The target is a bacterial SET domain-containing protein-lysine N-methyltransferase.

Target sequence: MPKPKIFTESDFDVRPSTIKGAGQGLFAKTHIREEDTIGYYTGEVIDENAFHDPERPFSAYVLWVCRTHIIIGEGPKANYTRYINHSDEPNAFLVVSHRWKSARFEALCDIAPGEEIFFNYGEDYWE

Starting nanobody, numbered sequentially rather than by an antibody scheme: EVQLLESGGGLVQPGGSLRLSCAASGRTSGILSMAWFRQAPGKERELVSEIYFDGSTEYADSVKGRFTISRDNSKNTLYLQMNSLKPEDTAVYYCNAIRGPFSYYGSYWGQGTLVTVSS

In silico complex, binder last:
Amino acid sequence: MPKPKIFTESDFDVRPSTIKGAGQGLFAKTHIREEDTIGYYTGEVIDENAFHDPERPFSAYVLWVCRTHIIIGEGPKANYTRYINHSDEPNAFLVVSHRWKSARFEALCDIAPGEEIFFNYGEDYWE
Amino acid sequence: EVQLLESGGGLVQPGGSLRLSCAASGRTSGILSMAWFRQAPGKERELVSEIYFDGSTEYADSVKGRFTISRDNSKNTLYLQMNSLKPEDTAVYYCNAIRGPFSYYGSYWGQGTLVTVSS
Repeated sequence: MPKPKIFTESDFDVRPSTIKGAGQGLFAKTHIREEDTIGYYTGEVIDENAFHDPERPFSAYVLWVCRTHIIIGEGPKANYTRYINHSDEPNAFLVVSHRWKSARFEALCDIAPGEEIFFNYGEDYWE
Repeated sequence: EVQLLESGGGLVQPGGSLRLSCAASGRTSGILSMAWFRQAPGKERELVSEIYFDGSTEYADSVKGRFTISRDNSKNTLYLQMNSLKPEDTAVYYCNAIRGPFSYYGSYWGQGTLVTVSS
């Protein structure tokens, strides 16, 4: 069996999205195989009490894993996955695990070098 | 916007049973988990039980074996079956939903339903 591929920031380019008006997008620099883990969503981790603190500034990069694990995808702990944009024709999907306190993007299909990576954030995860 | 409406509270004798319901409406797509909280007079609000999108559940120690959380996805309705009720279970019960994963709103609350366990 081939070893699991571990990707890092150097495997990706951040540049203007192919979707007009979407700002920056994330592009593969190497071949990503179907079912590969593209990366984990990272950032500052807070709990629900801290999230509801009225002094806490707004963030557009909030990802809820569970009440005790909320990831703010900003600042030095954030990584390249924050640039993955939405598409109705995605080539990746988000996997959220409250047991493992993690959120990761996984490839839906092979992604060639130069392709932009997309997921569909509007889909329900429990239906 | 998610709207949550609880029902099923009431007066019951010790040892009795009640079933609470919480109907979810509005933007119900993207609900990551739903939960029941309760608040007794003079006490802080506490988590009673939670059900996640994958169907897994958690319970406060004080209710394990007596309460069962469940969800009917076809009706967007959360339930709490409460058996072997004790006076200590007297509280206002609140439904809560976390909408995510990418949502800055966080969670939504119902207005609550009163459960009184008394002789």

All structures and effects reported here come from computer modelling of the interface, not from measurement.

## Step 1: p.Glu50Leu

Glu50, in the nanobody's CDR2, packs against target Arg67 and forms a salt bridge with it. With leucine there, predicted affinity decreases sharply and the change is dropped. The model finds no reliable binding position, probably because a hydrocarbon side chain cannot balance the arginine's positive charge.

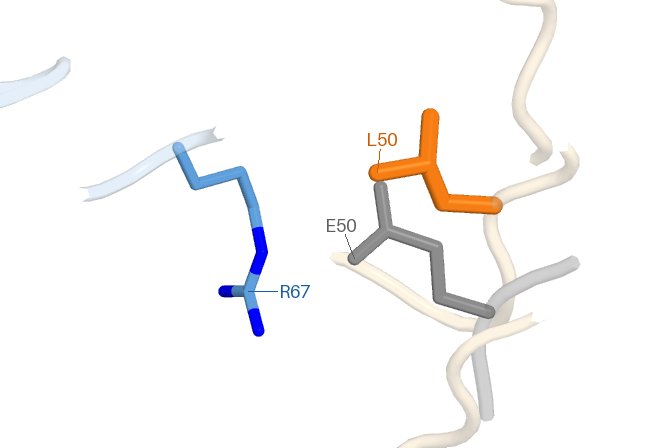
p.Glu50Leu beside target Arg67, with the old side chain in gray, the new one in orange and target residues in blue. These views use one predicted model apiece and draw its polar contacts as dashes; the text counts only contacts that most of the models share.

## Step 2: p.Asn96Tyr + p.Ile98Tyr + p.Pro101Val

In CDR3, Asn96 hydrogen-bonds to target Arg67, and Ile98 rests on target Trp64 and Arg67. Pro101 touches target Leu63, Leu94, Val96 and Tyr125, and shares a backbone hydrogen bond with Trp64. The combination is predicted to weaken binding greatly and is discarded. Its placement is uncertain. Two tyrosines may crowd the arginine, but the three effects cannot be separated.

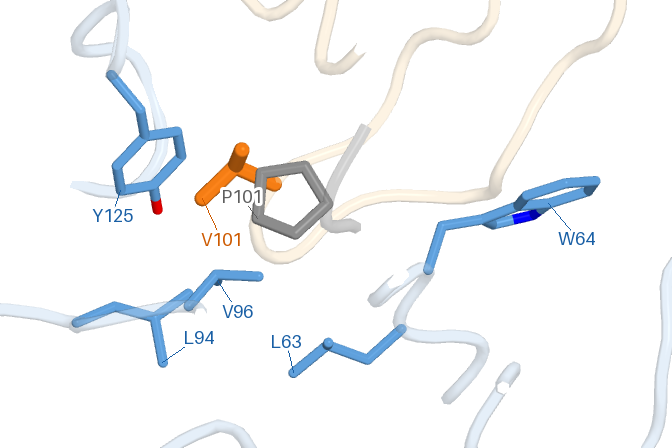
p.Pro101Val, overlaid on the parent pose, with target Leu63, Trp64, Leu94, Val96 and Tyr125.

## Step 3: p.Asp54Leu

Asp54 of CDR2 hydrogen-bonds to target His98. Predicted affinity decreases steeply, so the aspartate stays. No dependable pose emerges; leucine cannot make that bond, which may account for the loss.

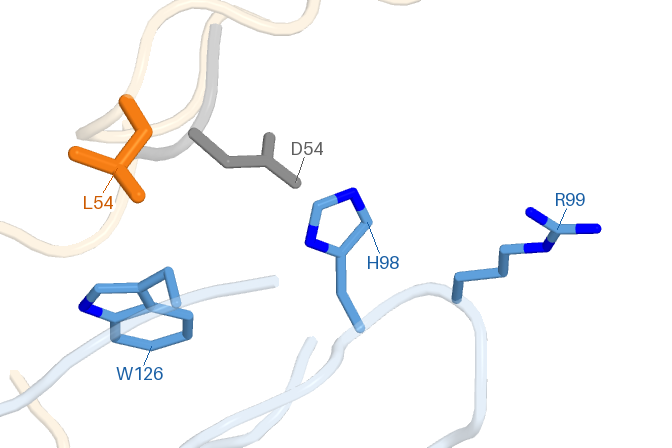
p.Asp54Leu near target His98, Arg99 and Trp126.

## Step 4: p.Ser29Phe + p.Gly30Asn + p.Tyr52Asn

In CDR1, Ser29 grazes target Asp124, to which the Gly30 backbone hydrogen-bonds. Tyr52 of CDR2 lies against target His98. Together the changes are predicted to weaken binding severely, and the parent sequence stands. The model cannot place this variant with confidence. Losing the ring at position 52 may contribute, though no change is isolated.

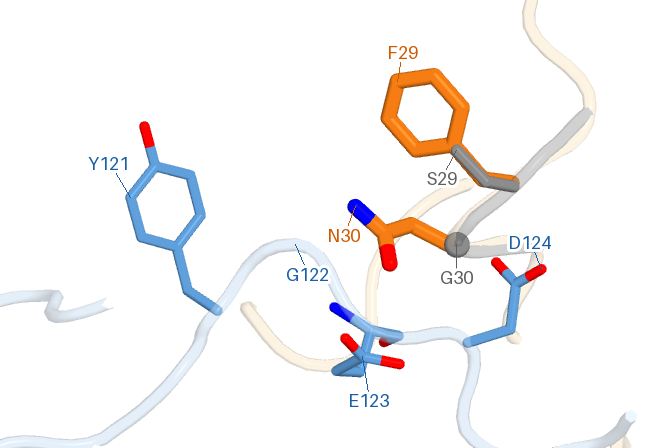
p.Ser29Phe and p.Gly30Asn, overlaid on the parent pose, near target Tyr121, Gly122, Glu123 and Asp124.

## Step 5: p.Tyr52Phe

This change removes the hydroxyl from the CDR2 ring that packs on target His98. Predicted affinity increases, and the variant becomes the parent sequence. Phe52 keeps the histidine contact, while its neighbor Phe53 loses touch with target Trp126. The hydroxyl appears dispensable, but the contacts do not explain the gain.

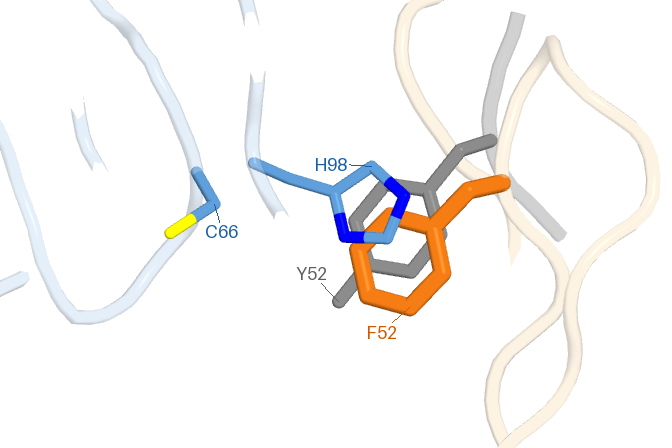
p.Tyr52Phe with target Cys66 and His98.

## Step 6: p.Leu32Val + p.Phe102Tyr + p.Ser103Pro

Leu32 of CDR1 leans on target Trp64. In CDR3, Phe102 sits among target Leu63, Leu94, Phe119 and Tyr121, while Ser103 only brushes target Val62 and Trp64. The set is predicted to strengthen binding, and all three changes enter the parent sequence.

The nanobody shifts. Val32 and Phe53 meet target Trp126, Pro101 and Pro103 pack against target Tyr121, and Ser33 hydrogen-bonds to target Arg67. Tyr102 hydrogen-bonds to target Tyr41 and nestles among Tyr41, Val62, Leu63, Phe119 and Tyr121. Asp54 loses its bond to target His98, and Pro101 gives up target Leu63 and the backbone bond with Trp64. Tyrosine plausibly suits a hydrophobic pocket with a polar partner, and proline may stiffen the loop, but this step cannot apportion credit.

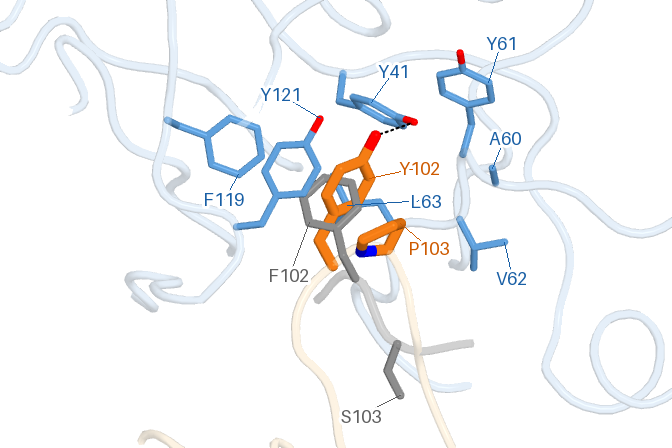
p.Phe102Tyr and p.Ser103Pro among target Tyr41, Ala60, Val62, Leu63, Phe119 and Tyr121.

## Step 7: p.Gly30Asn

In the current pose, Gly30 of CDR1 has no consistent contact with the target. Asparagine increases predicted affinity and is carried forward. It hydrogen-bonds to the backbone of target Gly122, while Pro103 gains target Ala60 and Tyr104 gains target Phe58. The amide probably adds an anchor that glycine lacks. The same change was part of step 4, showing how little a combined result says about each member.

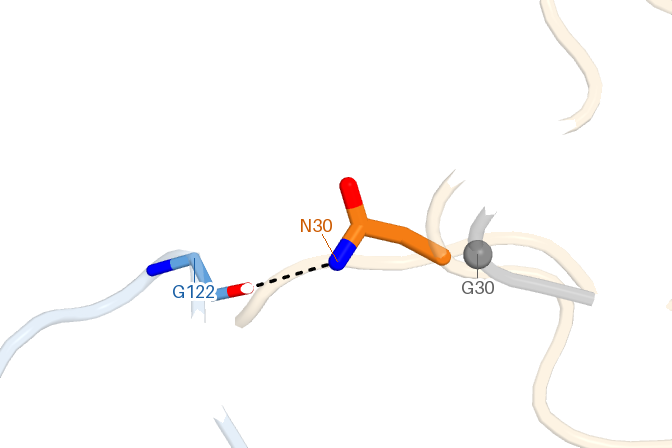
p.Gly30Asn beside target Gly122.

## Step 8: p.Asn96Asp

Asn96 of CDR3 makes a hydrogen bond with target Arg67. The change is predicted to weaken binding substantially and is not kept. Asp96 does form a salt bridge with the arginine, but Ser33 loses its bond to that residue, and Pro103 and Tyr104 leave target Ala60 and Phe58. Since the nanobody's Glu50 already pairs with this arginine, a second negative charge may upset the arrangement.

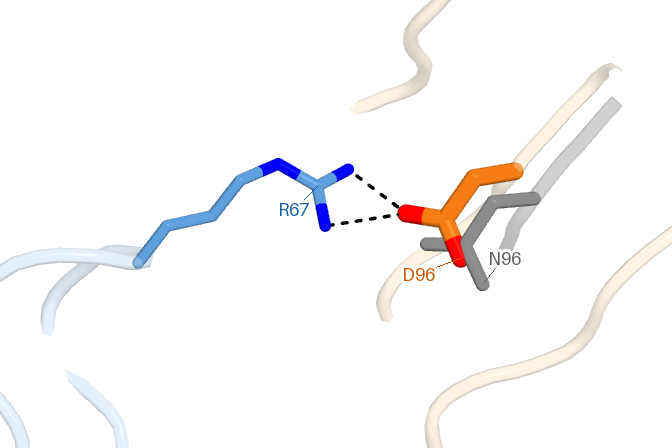
p.Asn96Asp beside target Arg67.

## Step 9: p.Phe52Leu

Phe52 of CDR2 rests against target His98. A large decrease in predicted affinity follows, and phenylalanine is retained. Leu52 still reaches the histidine, but Ser56 loses its hydrogen bond to it, Asn30 loses its bond to target Gly122, and Tyr102 parts from target Tyr121. A flat ring may seat the nanobody better than a branched chain.

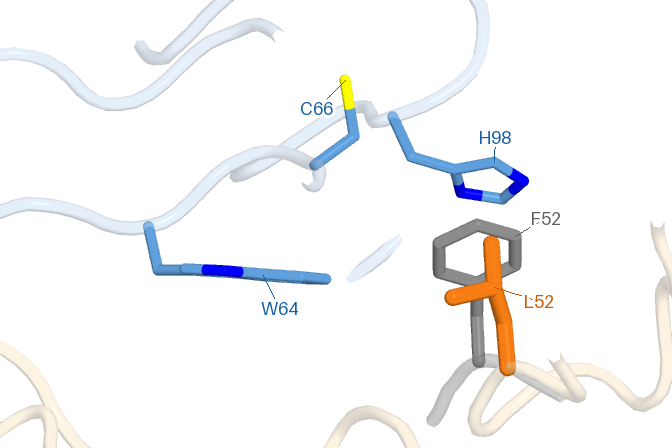
p.Phe52Leu with target Trp64, Cys66 and His98.

## Step 10: p.Tyr104Trp

Tyr104 of CDR3 packs against target Phe58. Tryptophan is predicted to weaken binding considerably, leaving the parent sequence unchanged. The pose moves and Trp104 lies on target Tyr121 instead. Pro101 loses that tyrosine, and the hydrogen bonds from Asn30 and Ser33 disappear. The larger ring seems to displace more than it adds.

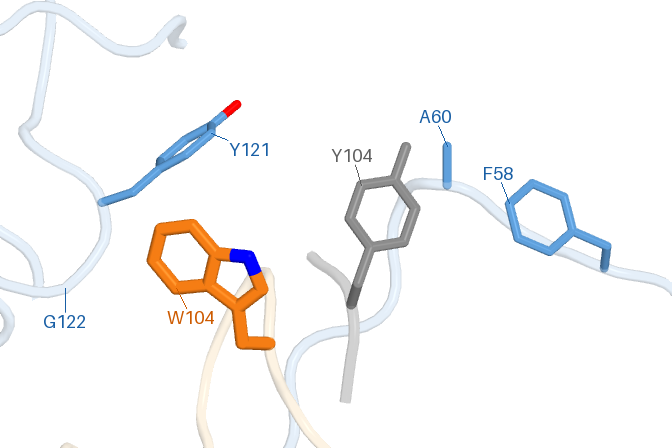
p.Tyr104Trp with target Phe58, Ala60, Tyr121 and Gly122.

## Step 11: p.Glu50Arg

Glu50 of CDR2 still forms its salt bridge with target Arg67. On reversing the charge, predicted affinity decreases drastically, and the variant is set aside. No convincing pose is found. The two arginines would be expected to repel, and together with step 1 this suggests the position needs an acid.

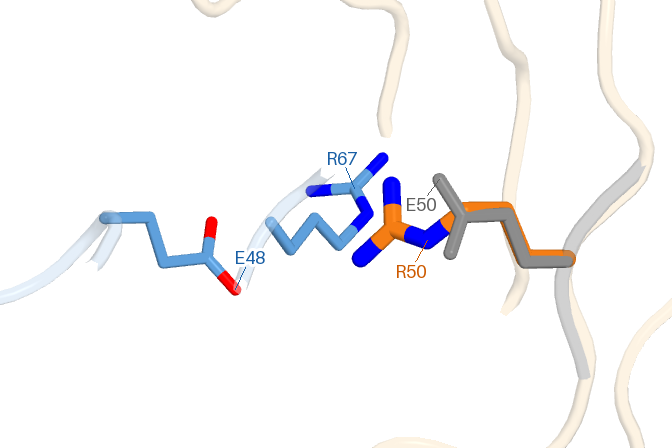
p.Glu50Arg, overlaid on the parent pose, near target Glu48 and Arg67.

## Step 12: p.Tyr102Phe

Tyr102 of CDR3 fills the pocket around target Leu63 and Phe119 and hydrogen-bonds to target Tyr41. Reverting it decreases predicted affinity, so tyrosine remains. Phe102 keeps target Val62, Leu63, Phe119 and Tyr121 but loses Tyr41. The Asn30 and Ser33 hydrogen bonds also go, as does the contact between Pro103 and target Ala60. This isolates one change from step 6 and suggests that the hydroxyl helps hold the loop in place.

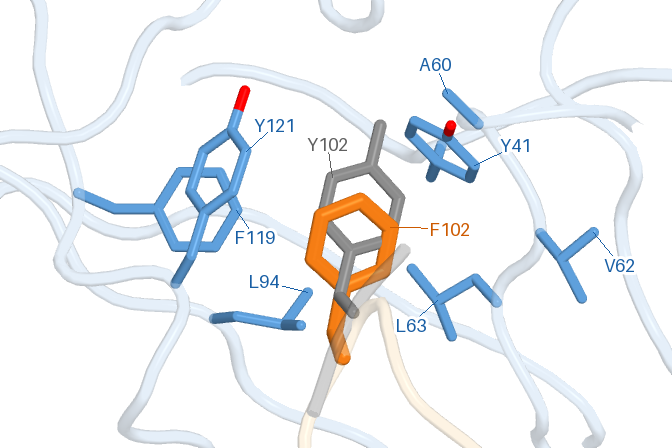
p.Tyr102Phe among target Tyr41, Val62, Leu63, Phe119 and Tyr121.

## Step 13: p.Glu50Gln + p.Ser56Asp + p.Ile98Asp

In CDR2, Glu50 pairs with target Arg67 and Ser56 hydrogen-bonds to target His98. Ile98 of CDR3 covers target Trp64 and Arg67. These changes are predicted to weaken binding markedly, and none is adopted. The pose is unresolved. Removing the salt bridge and putting a charge against tryptophan are both plausible causes.

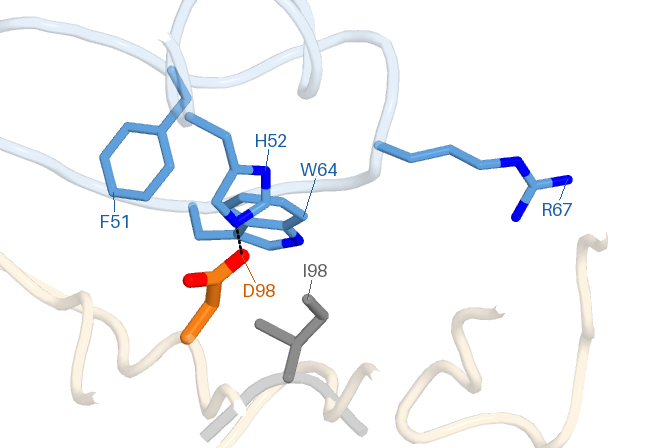
p.Ile98Asp near target Phe51, His52, Trp64 and Arg67.

## Step 14: p.Asp54Phe

Asp54 of CDR2 now forms a salt bridge with target Arg99. Predicted affinity decreases by a wide margin, and the parent sequence is kept. Phe54 packs on target Trp126, but Phe53 loses that contact and Ser33 loses its bond to target Arg67. As with leucine in step 3, a nonpolar side chain seems a poor substitute for the acid.

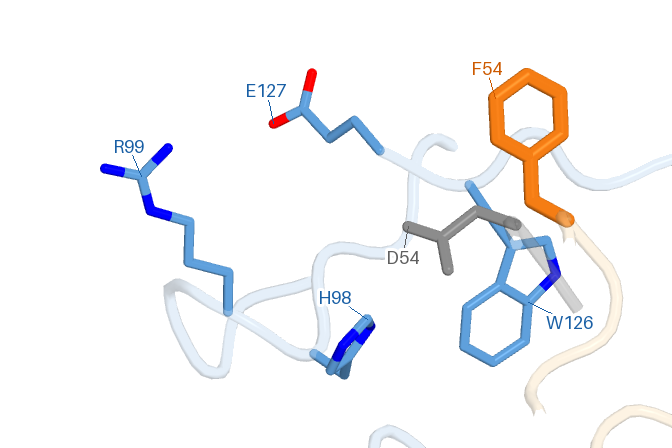
p.Asp54Phe near target His98, Arg99, Trp126 and Glu127.

## Step 15: p.Ser33Pro

Ser33 of CDR1 hydrogen-bonds to target Arg67. Proline is predicted to weaken binding and is not retained. It makes no lasting contact, and the nanobody shifts. Pro101 trades target Tyr121 for Asp124, Trp126 and a backbone bond with Trp64, while Val32 leaves target Trp126 and Ile98 leaves target Arg67. The missing hydroxyl or proline's constrained backbone could be responsible.

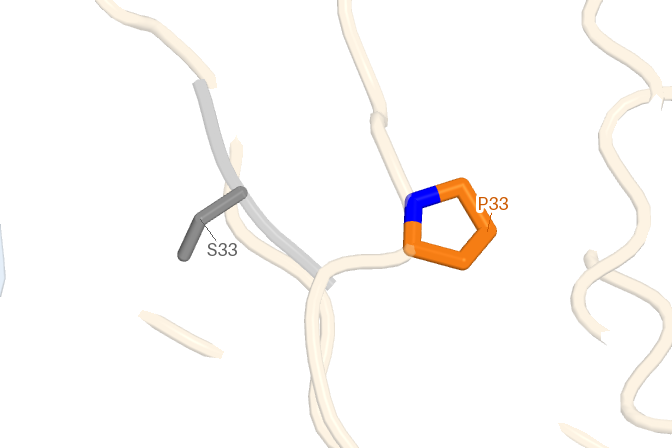
p.Ser33Pro, with the parent nanobody overlaid on the new pose and no target residue close enough to draw.

## Step 16: p.Asn30Leu + p.Asn96Gly + p.Pro103Gly

Asn30 of CDR1 bonds to the backbone of target Gly122. In CDR3, Asn96 bonds to target Arg67, and Pro103 touches target Ala60 and Tyr121. Predicted affinity decreases heavily, and the changes are abandoned. The model offers no trustworthy pose. Two hydrogen-bonding amides are removed and the glycines probably loosen CDR3, but their separate costs are unknown.

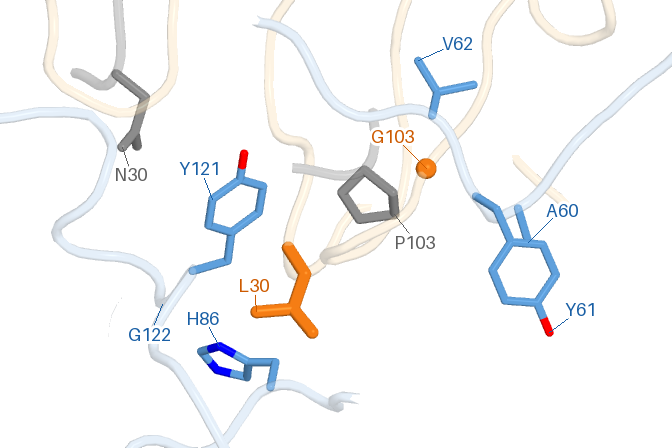
p.Asn30Leu and p.Pro103Gly near target Ala60, Val62, Tyr121 and Gly122.

## What the predictions favor

The best design is the parent sequence from step 7, carrying p.Gly30Asn + p.Leu32Val + p.Tyr52Phe + p.Phe102Tyr + p.Ser103Pro. Its interface is modelled with confidence, and its predicted affinity is far higher than that of the starting nanobody.

Final sequence: EVQLLESGGGLVQPGGSLRLSCAASGRTSNIVSMAWFRQAPGKERELVSEIFFDGSTEYADSVKGRFTISRDNSKNTLYLQMNSLKPEDTAVYYCNAIRGPYPYYGSYWGQGTLVTVSS

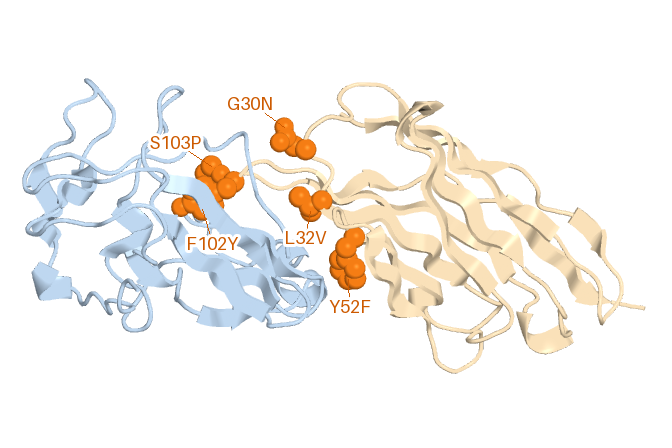
The final complex, with the target in pale blue, the nanobody in pale orange and side chains that differ from the start as orange spheres.

Around target Arg67, the predictions favor one acid, Glu50, supported by neutral hydrogen bonds from Ser33 and Asn96 and by packing from Phe37 and Ile98. At target His98 and Arg99, they favor an aromatic ring at nanobody position 52, preferably phenylalanine, and aspartate at 54, with Ser56 adding a hydrogen bond.

The target pocket of Tyr41, Val62, Leu63, Phe119 and Tyr121 prefers tyrosine at nanobody position 102, for both its ring and its hydroxyl. Asparagine at 30 suits the backbone of target Gly122, and tyrosine at 104 suits target Phe58. Other nanobody contacts are not tested singly: Val32 and Phe53 on target Trp126, Pro101 and Pro103 on target Tyr121, and Tyr105 along the target strand from Val62 to Trp64.

The predictions argue against removing or reversing the charge at nanobody position 50, a second acid at 96, nonpolar residues at 54, leucine at 52, proline at 33 and tryptophan at 104. They favor a new contact only when the surrounding network largely survives it.